The site on this bacterial DUF3127 domain-containing protein mixes tryptophan rings with acidic and basic side chains. A binder must cover the nonpolar surface without leaving the neighbouring charges buried and unpaired.

Target sequence: MDLQLKGRVVQILEEQSGEGKNGPWRKRDFILEIPGKYPRKVCITQWGENIDAQAVQQNAEVTVSIDIQSREYKGNWYTDVKAWKVEQGSGNQQEQAPPPPSAEGFTIDKDFDDMDDDLPF

Starting 70-residue minibinder: SEELIRELEKALEEYTYLSEAERRAWRAALEAIRREGMTLNELMRRARRERNDSLMRVVNLMYEIADRLQ

Modelled complex:
């Protein structure tokens, strides 16, 4: 299952580390803001050598490939969003912004007050 | 570790949505761990160096299992 999120890194949390049964471990979370009418923030976790300091920098625009898992603890469910690949800026060709921007589509618009023509909206 | 290997063998059946390429990567990673003693960190470094998305994803899932075994 291929899930991706695109957004801007708005916060990078402190890396945690320790020694575990299967050797040393490292974990780091970062907060990704997903754009939209109601922007949303998602906490995304990276583990081990998957921690990518070059791609995950403050304010970077990234495409993040993720896996999601929840765990139950004492009647509560906690969801982890885990990144397995992070790409800066160019996840795929159409990443960008919307297509022919509404502006133009507003072609209808551009003319408005702008165009004078009078437009409404 | 032997417990990790057994759990990774069992988990492959659990992840029924993996592609065939990802399943091959999972089995190859298991063999590297079992026969060569490679760690998950070494496998992830290899996957990233080779830009092997299938291996990157499966090793990332394996981190989760290792975390549960702590």
């Amino acid at each position: 299952m291929d899930l991706q999120l695109k957004g801007r890194v708005v916060q990078i949390l402190e890396e945690q580390s320790g020694e575990g049964k299967n050797g040393p471990w490292r974990k780091r979370d970062f907060i990704l803001e997903i754009p939209g009418k109601y922007p949303r923030k998602v906490c995304i976790t990276q583990w081990g050598e998957n921690i990518d300091a070059q791609a995950v920098q403050q304010n970077a625009e990234v495409t993040v490939s993720i896996d999601i898992q929840s765990r139950e603890y004492k009647g509560n469910w906690y969801t982890d969003v885990k990144a397995w690949k992070v790409e800066q800026g160019s996840g795929n060709q159409q990443e960008q912004a919307p297509p022919p921007p509404s502006a133009e589509g507003f072609t209808i618009d551009k003319d408005f007050d702008d165009m004078d023509d009078d437009l409404p909206f | 570790s032997e417990e990790l290997i057994r759990e990774l063998e069992k988990a492959l059946e659990e992840y029924t949505y993996l592609s065939e390429a990802e399943r091959r990567a999972w089995r190859a990673a298991l063999e590297a761990i079992r026969r060569e003693g490679m760690t998950l960190n070494e496998l992830m470094r290899r996957a990233r160096r080779e830009r092997n998305d299938s291996l990157m994803r499966v090793v990332n899932l394996m981190y989760e299992i290792a975390d549960r075994l702590q």

All structures and outcomes described here were computed, and none was measured. Initially, binder helix 4 lay across target W47 and W84, while helix 3 met target E49. Each design was made from, and compared with, the best so far, called the reference.

## Design 1: R57N

Binder R57, in helix 4, formed salt bridges with target D2 and D67, hydrogen-bonded to the M1 backbone and lay against W84. Swapping in asparagine gave a far weaker predicted binder. No reliable pose emerged, plausibly because a short, neutral amide could not bridge the two acids.

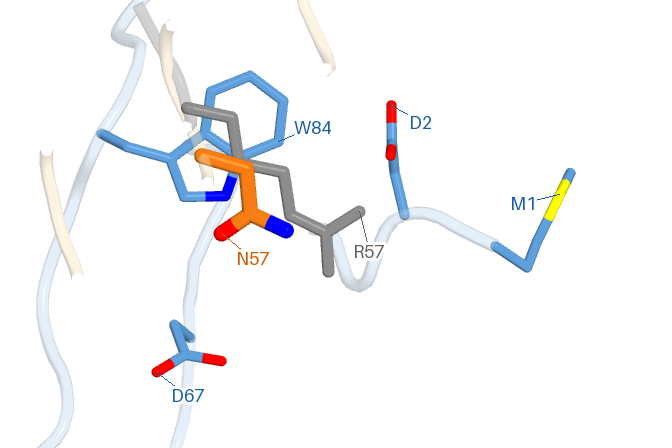
R57N beside target M1, D2, D67 and W84, with the old side chain gray, the new one orange and target residues blue. These views use one predicted model apiece and draw its polar contacts as dashes; the text counts only contacts that most of the models share.

## Design 2: D67Y

The binder's own D67, in helix 4, rested on target W47. With D67Y applied, predicted binding was enhanced, and this design became the reference. Tyrosine contacted both target W25 and W47, probably suiting these rings better than a carboxylate. Binder Y15 and Y17 also gained hydrogen bonds to target Q69 and D67, respectively.

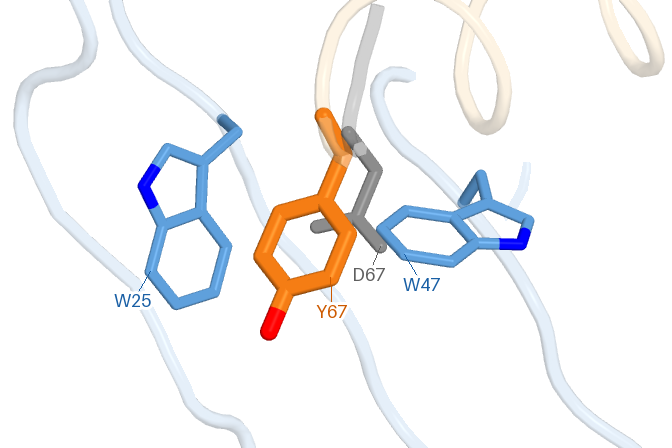
D67Y beside target W25 and W47, with the old binder overlaid on the new pose.

## Design 3: M44I, R45W, L69V

In binder helix 3, M44 touched target E49 and N50, and R45 paired with E49. In helix 4, the L69 backbone hydrogen-bonded to target K21. The edits left predicted affinity about unchanged and were not kept. Isoleucine retained methionine's partners, while valine only grazed target K21 and N22. Tryptophan hydrogen-bonded to target E49 and met D52 and A53, perhaps offsetting the lost salt bridge.

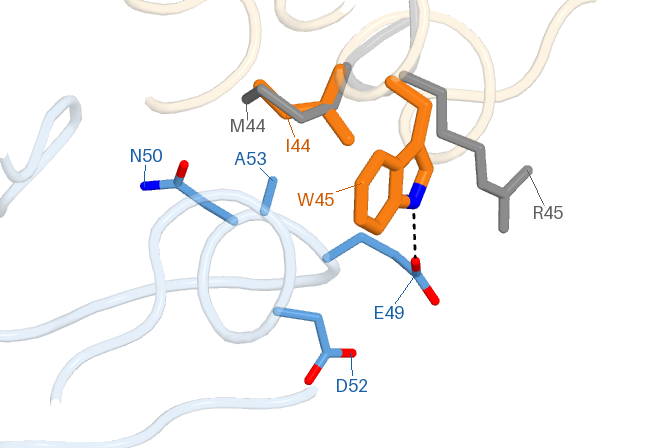
R45W and M44I near target E49, N50, D52 and A53, with the old binder overlaid on the new pose.

## Design 4: N41D, M56F, Y67R

Binder N41, in helix 3, touched target E49. In helix 4, M56 brushed target Q54 and W84, and Y67 covered target W25 and W47. Applied to the reference, the edits strongly disfavored modelled binding. The binder could not be placed reliably. Losing the tyrosine ring was a plausible cause, though not an isolated one.

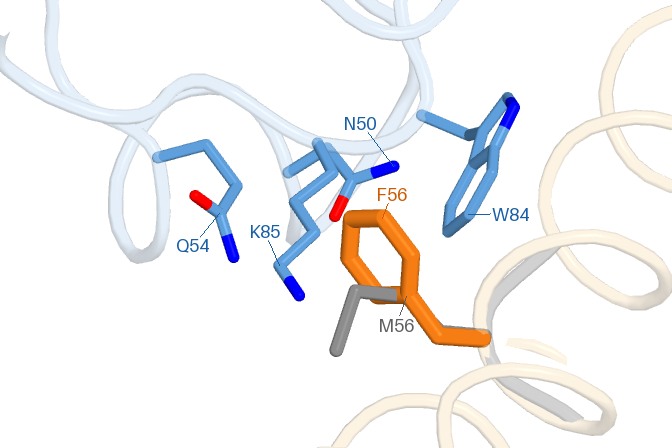
M56F near target N50, Q54, W84 and K85, with the variant overlaid on the earlier pose.

## Design 5: M56H, R57I, R68V

Along binder helix 4, M56 made only light contact, R57 bridged target D2 and D67, and R68 paired with target D80. For this variant, predicted binding strength shrank sharply. No dependable pose was found. Removing both arginines' salt bridges probably contributed, but the edits could not be separated.

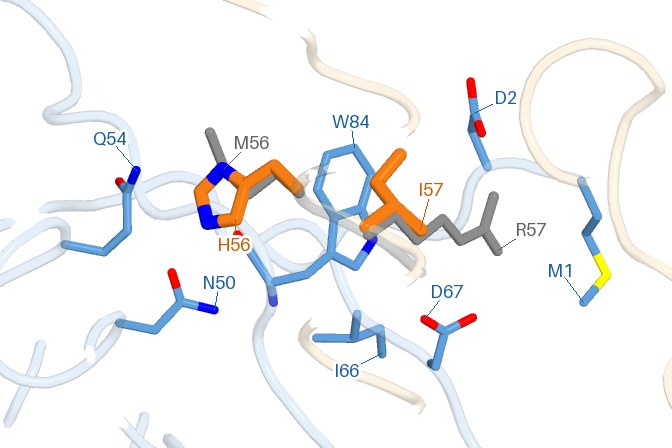
R57I and M56H near target D2, Q54, D67 and W84, with the variant overlaid on the earlier pose.

## Design 6: N60T

Binder N60, in helix 4, touched target W84 and hydrogen-bonded to N50 and the A83 backbone. For the N60T variant, predicted binding improved, making it the reference. Threonine kept the target N50 and W84 contacts but lost the A83 bond, and binder R48 gained a hydrogen bond to N50. The compact, partly nonpolar side chain may have fitted better beside the ring.

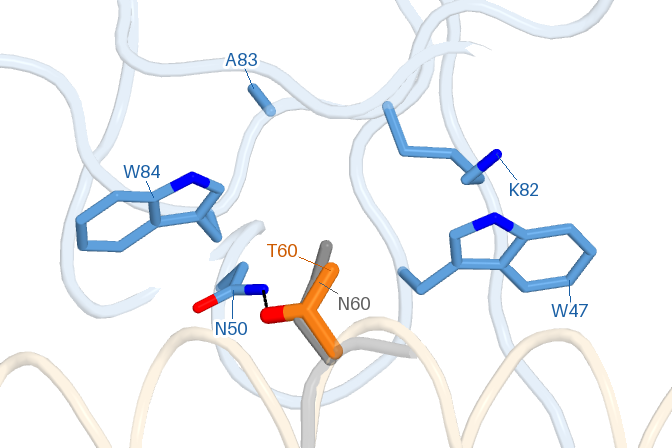
N60T among target W47, N50, K82, A83 and W84.

## Design 7: E3D, T60W, L69Q

Binder E3, in helix 1, and the L69 backbone both engaged target K21, while T60 met target N50 and W84. Swapping in all three edits gave a much weaker predicted binder. No credible pose remained. Tryptophan may have been too bulky at position 60, although it was not tested alone.

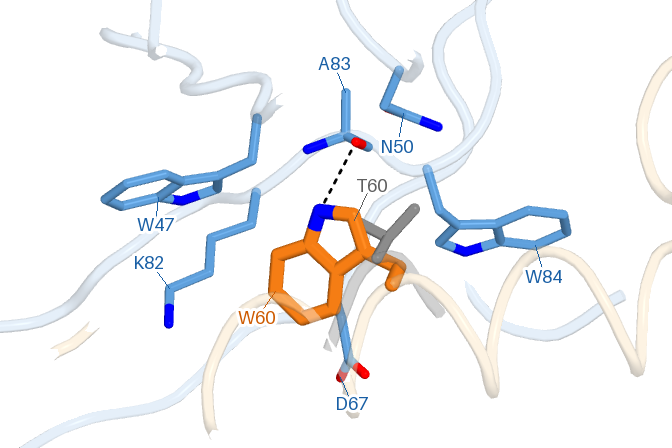
T60W among target W47, N50, K82 and W84.

## Design 8: L61I

Binder L61, in helix 4, lay against target D67. With L61I applied, predicted binding was roughly maintained, and the reference stood. Isoleucine made the same contact, consistent with its similar size and chemistry.

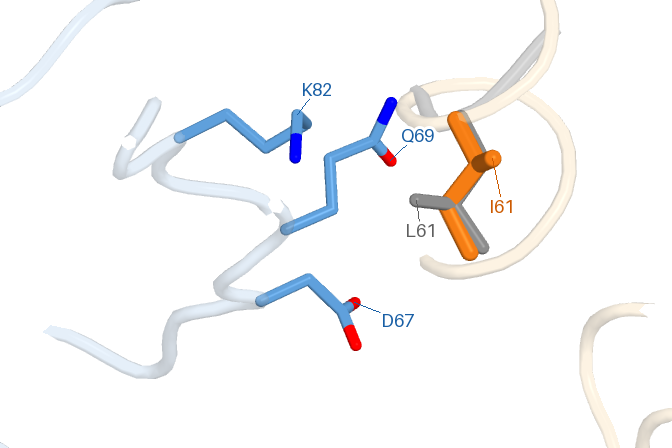
L61I near target D67, Q69 and K82.

## Design 9: Y15T

Y15, in a binder loop, touched and hydrogen-bonded to target Q69. The edit kept computed affinity essentially unchanged and was not retained. Threonine made no persistent contact, and binder Y17 lost its bond to target D67, suggesting that both hydrogen bonds were dispensable.

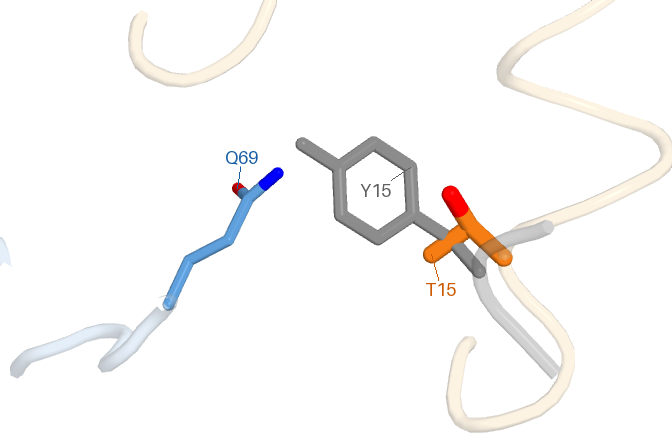
Y15T beside target Q69.

## Design 10: N41D, L69M, Q70N

Binder N41 touched target E49, the L69 backbone bonded to target K21, and terminal Q70 rested on target G20. Applied to the reference, these edits favored predicted binding, and all were carried forward. Methionine added contact with target N22, and asparagine a hydrogen bond to the K21 backbone. Better engagement of this loop may have outweighed placing aspartate beside acidic E49.

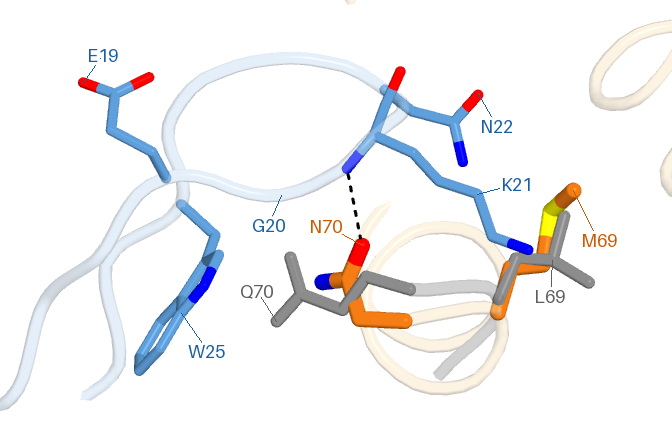
Q70N and L69M beside target G20, K21, N22 and W25.

## Design 11: D41Y

Binder D41 sat against the like charge of target E49. For the D41Y variant, predicted binding strength shrank. Tyrosine scarcely reached E49, and binder Y63 exchanged its bond to the E49 backbone for contacts with target W25 and R26. The large ring may have disturbed how the helices sat.

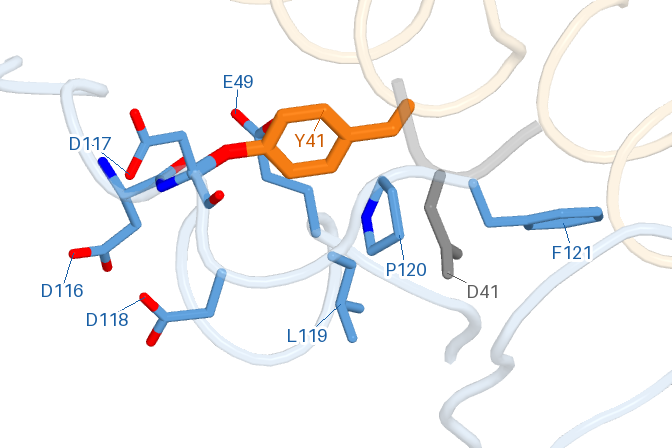
D41Y near target E49 and D116 through F121.

## Design 12: Y17R

Y17, in a binder loop, hydrogen-bonded to target D67. For the Y17R variant, modelled binding deteriorated. Arginine found no stable partner, and binder R57 lost its salt bridge to target D2. That disturbance seemed a likelier cause than the missing hydrogen bond, which design 9 had lost without evident cost.

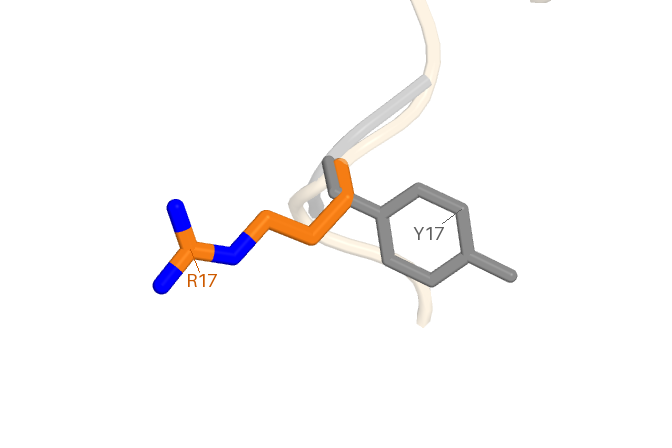
Y17R, with the old binder overlaid on the new pose and no target residue near enough to draw.

## Design 13: D41L, R48M, D53L

In binder helix 3, D41 touched target E49, and R48 touched target A53 and Q54. In helix 4, D53 met target W84 and formed a salt bridge with K85. Swapping in three nonpolar residues gave a far weaker predicted binder. All three still made contact, but the salt bridge disappeared, as did binder Y63's bond to the target E49 backbone. These polar losses may have contributed.

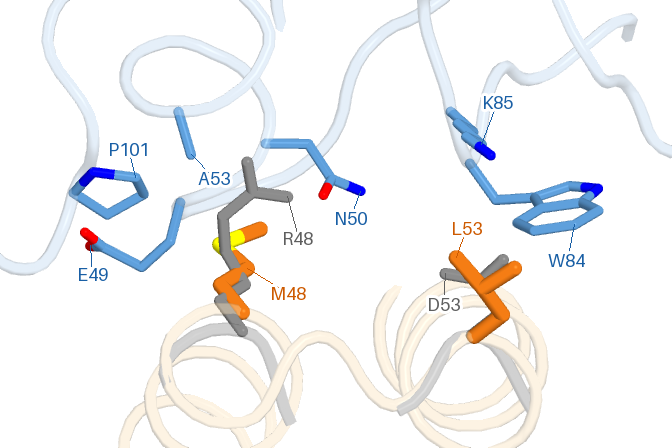
R48M and D53L near target E49, N50, A53, W84 and K85, with the old binder overlaid on the new pose.

## Design 14: R57A

Binder R57 still engaged target M1, D2, D67 and W84. With R57A applied, predicted binding was reduced. Alanine kept only the W84 contact, again suggesting that this acidic patch favored a long, positive side chain. The contacts did not explain why asparagine had cost more in the starting design.

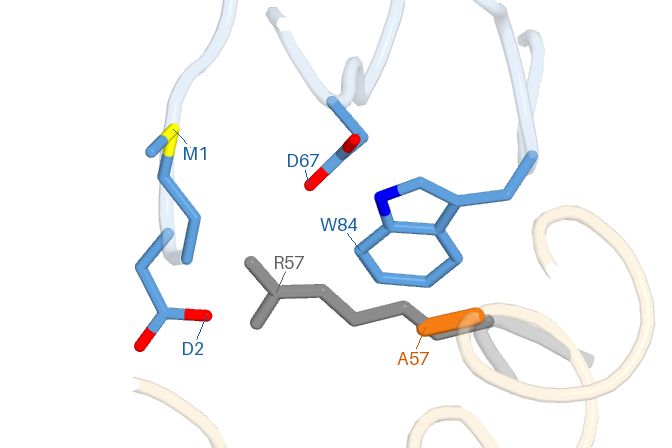
R57A beside target M1, D2, D67 and W84.

## Design 15: Y63R, Y67M, M69Y

In binder helix 4, Y63 contacted target W47, G48 and the E49 backbone, Y67 covered target W25 and W47, and M69 met target K21 and N22. The edits greatly lowered predicted affinity. The pose shifted, arginine kept only W47, and the new tyrosine's backbone bonded to N22. M67 still touched both target tryptophans, hinting that aromatic character mattered beyond contact alone, although no edit was isolated.

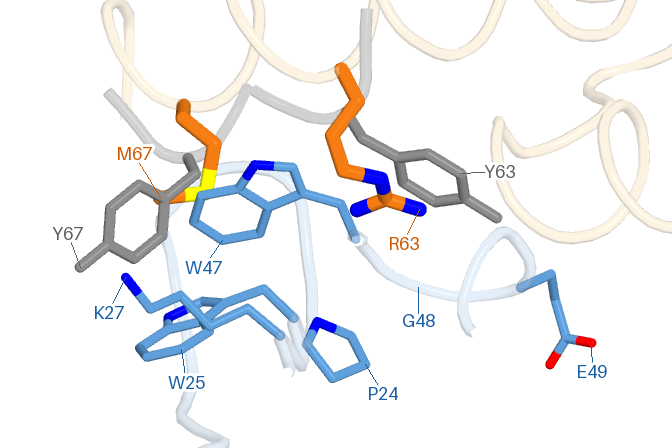
Y63R and Y67M near target W25, W47, G48 and E49.

## Design 16: D41N

This edit returned binder D41, beside target E49, to asparagine. Applied to the reference, it was about neutral for predicted binding and was not kept. Asparagine touched E49 without the like charge, so charge here apparently mattered little. The gain in design 10 therefore probably came from L69M, Q70N or both.

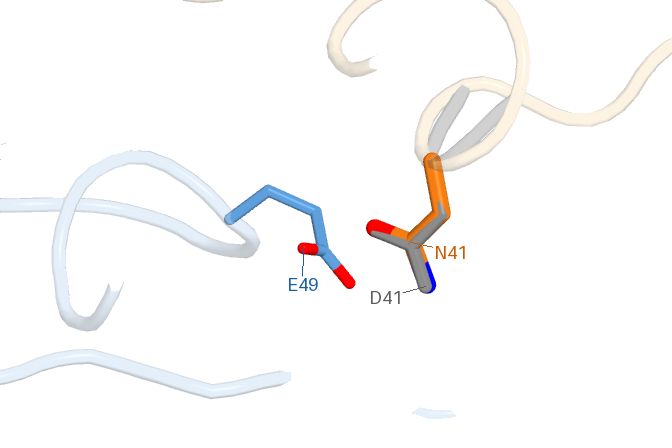
D41N beside target E49, with the old binder overlaid on the new pose.

## Design 17: S1Q

S1, at the binder's N-terminus, hydrogen-bonded to target N22. For the S1Q variant, predicted binding strength persisted, and the reference stood. Glutamine made no lasting contact, suggesting that this terminal bond contributed little.

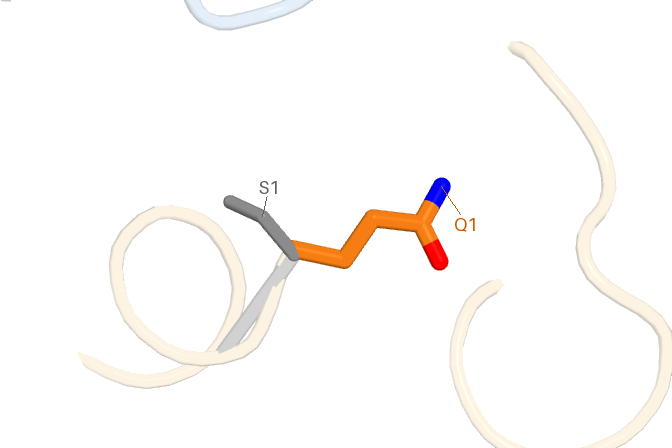
S1Q, with the old binder overlaid on the new pose and no target residue near enough to draw.

## Design 18: L61E

Binder L61 rested on target D67. For the L61E variant, predicted binding remained about unchanged, and the edit was not adopted. Glutamate approached acidic D67 but formed a salt bridge with target K82, effects that may have cancelled.

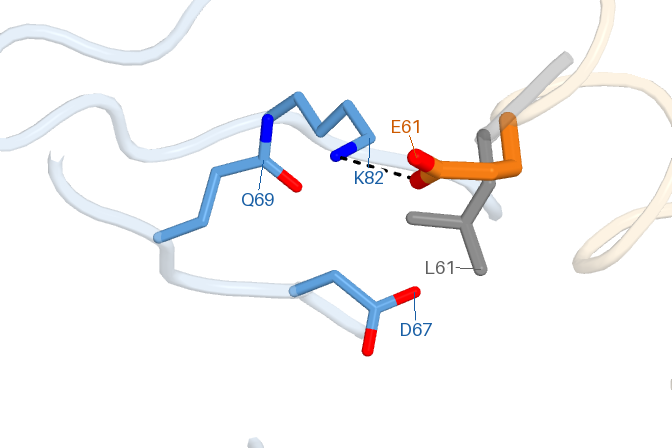
L61E near target D67, Q69 and K82.

## What the predictions favored

Design 10 was the best overall. It carried N41D, N60T, D67Y, L69M and Q70N, had a confidently modelled interface, and was predicted to bind far better than the start.

Final sequence: SEELIRELEKALEEYTYLSEAERRAWRAALEAIRREGMTLDELMRRARRERNDSLMRVVTLMYEIAYRMN

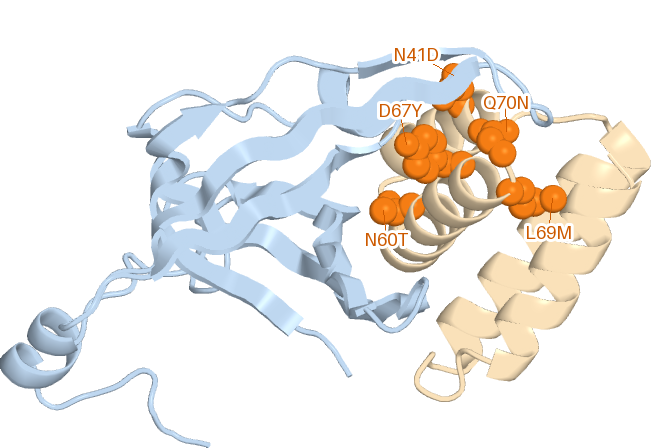
The final complex, with the target pale blue, the binder pale orange and side chains that differ from the start as orange spheres.

The predictions favored an interface carried by binder helix 4. They preferred arginine at position 57 for target D2 and D67, compact threonine at 60 beside target N50 and W84, and tyrosine at 67 against target W25 and W47. Evidence from combined edits, which was less certain, supported an acid at 53 for target K85, tyrosine at 63 for target W47, arginine at 68 for target D80, and M69 with N70 along the target's G20 to N22 loop.

Binder positions 1, 15 and 61 tolerated the edits tried, and 41 accepted aspartate or asparagine. The predictions disfavored shortening and neutralizing R57, placing tyrosine at 41 or arginine at 17, and, more tentatively, crowding position 60 or removing the rings at 63 and 67.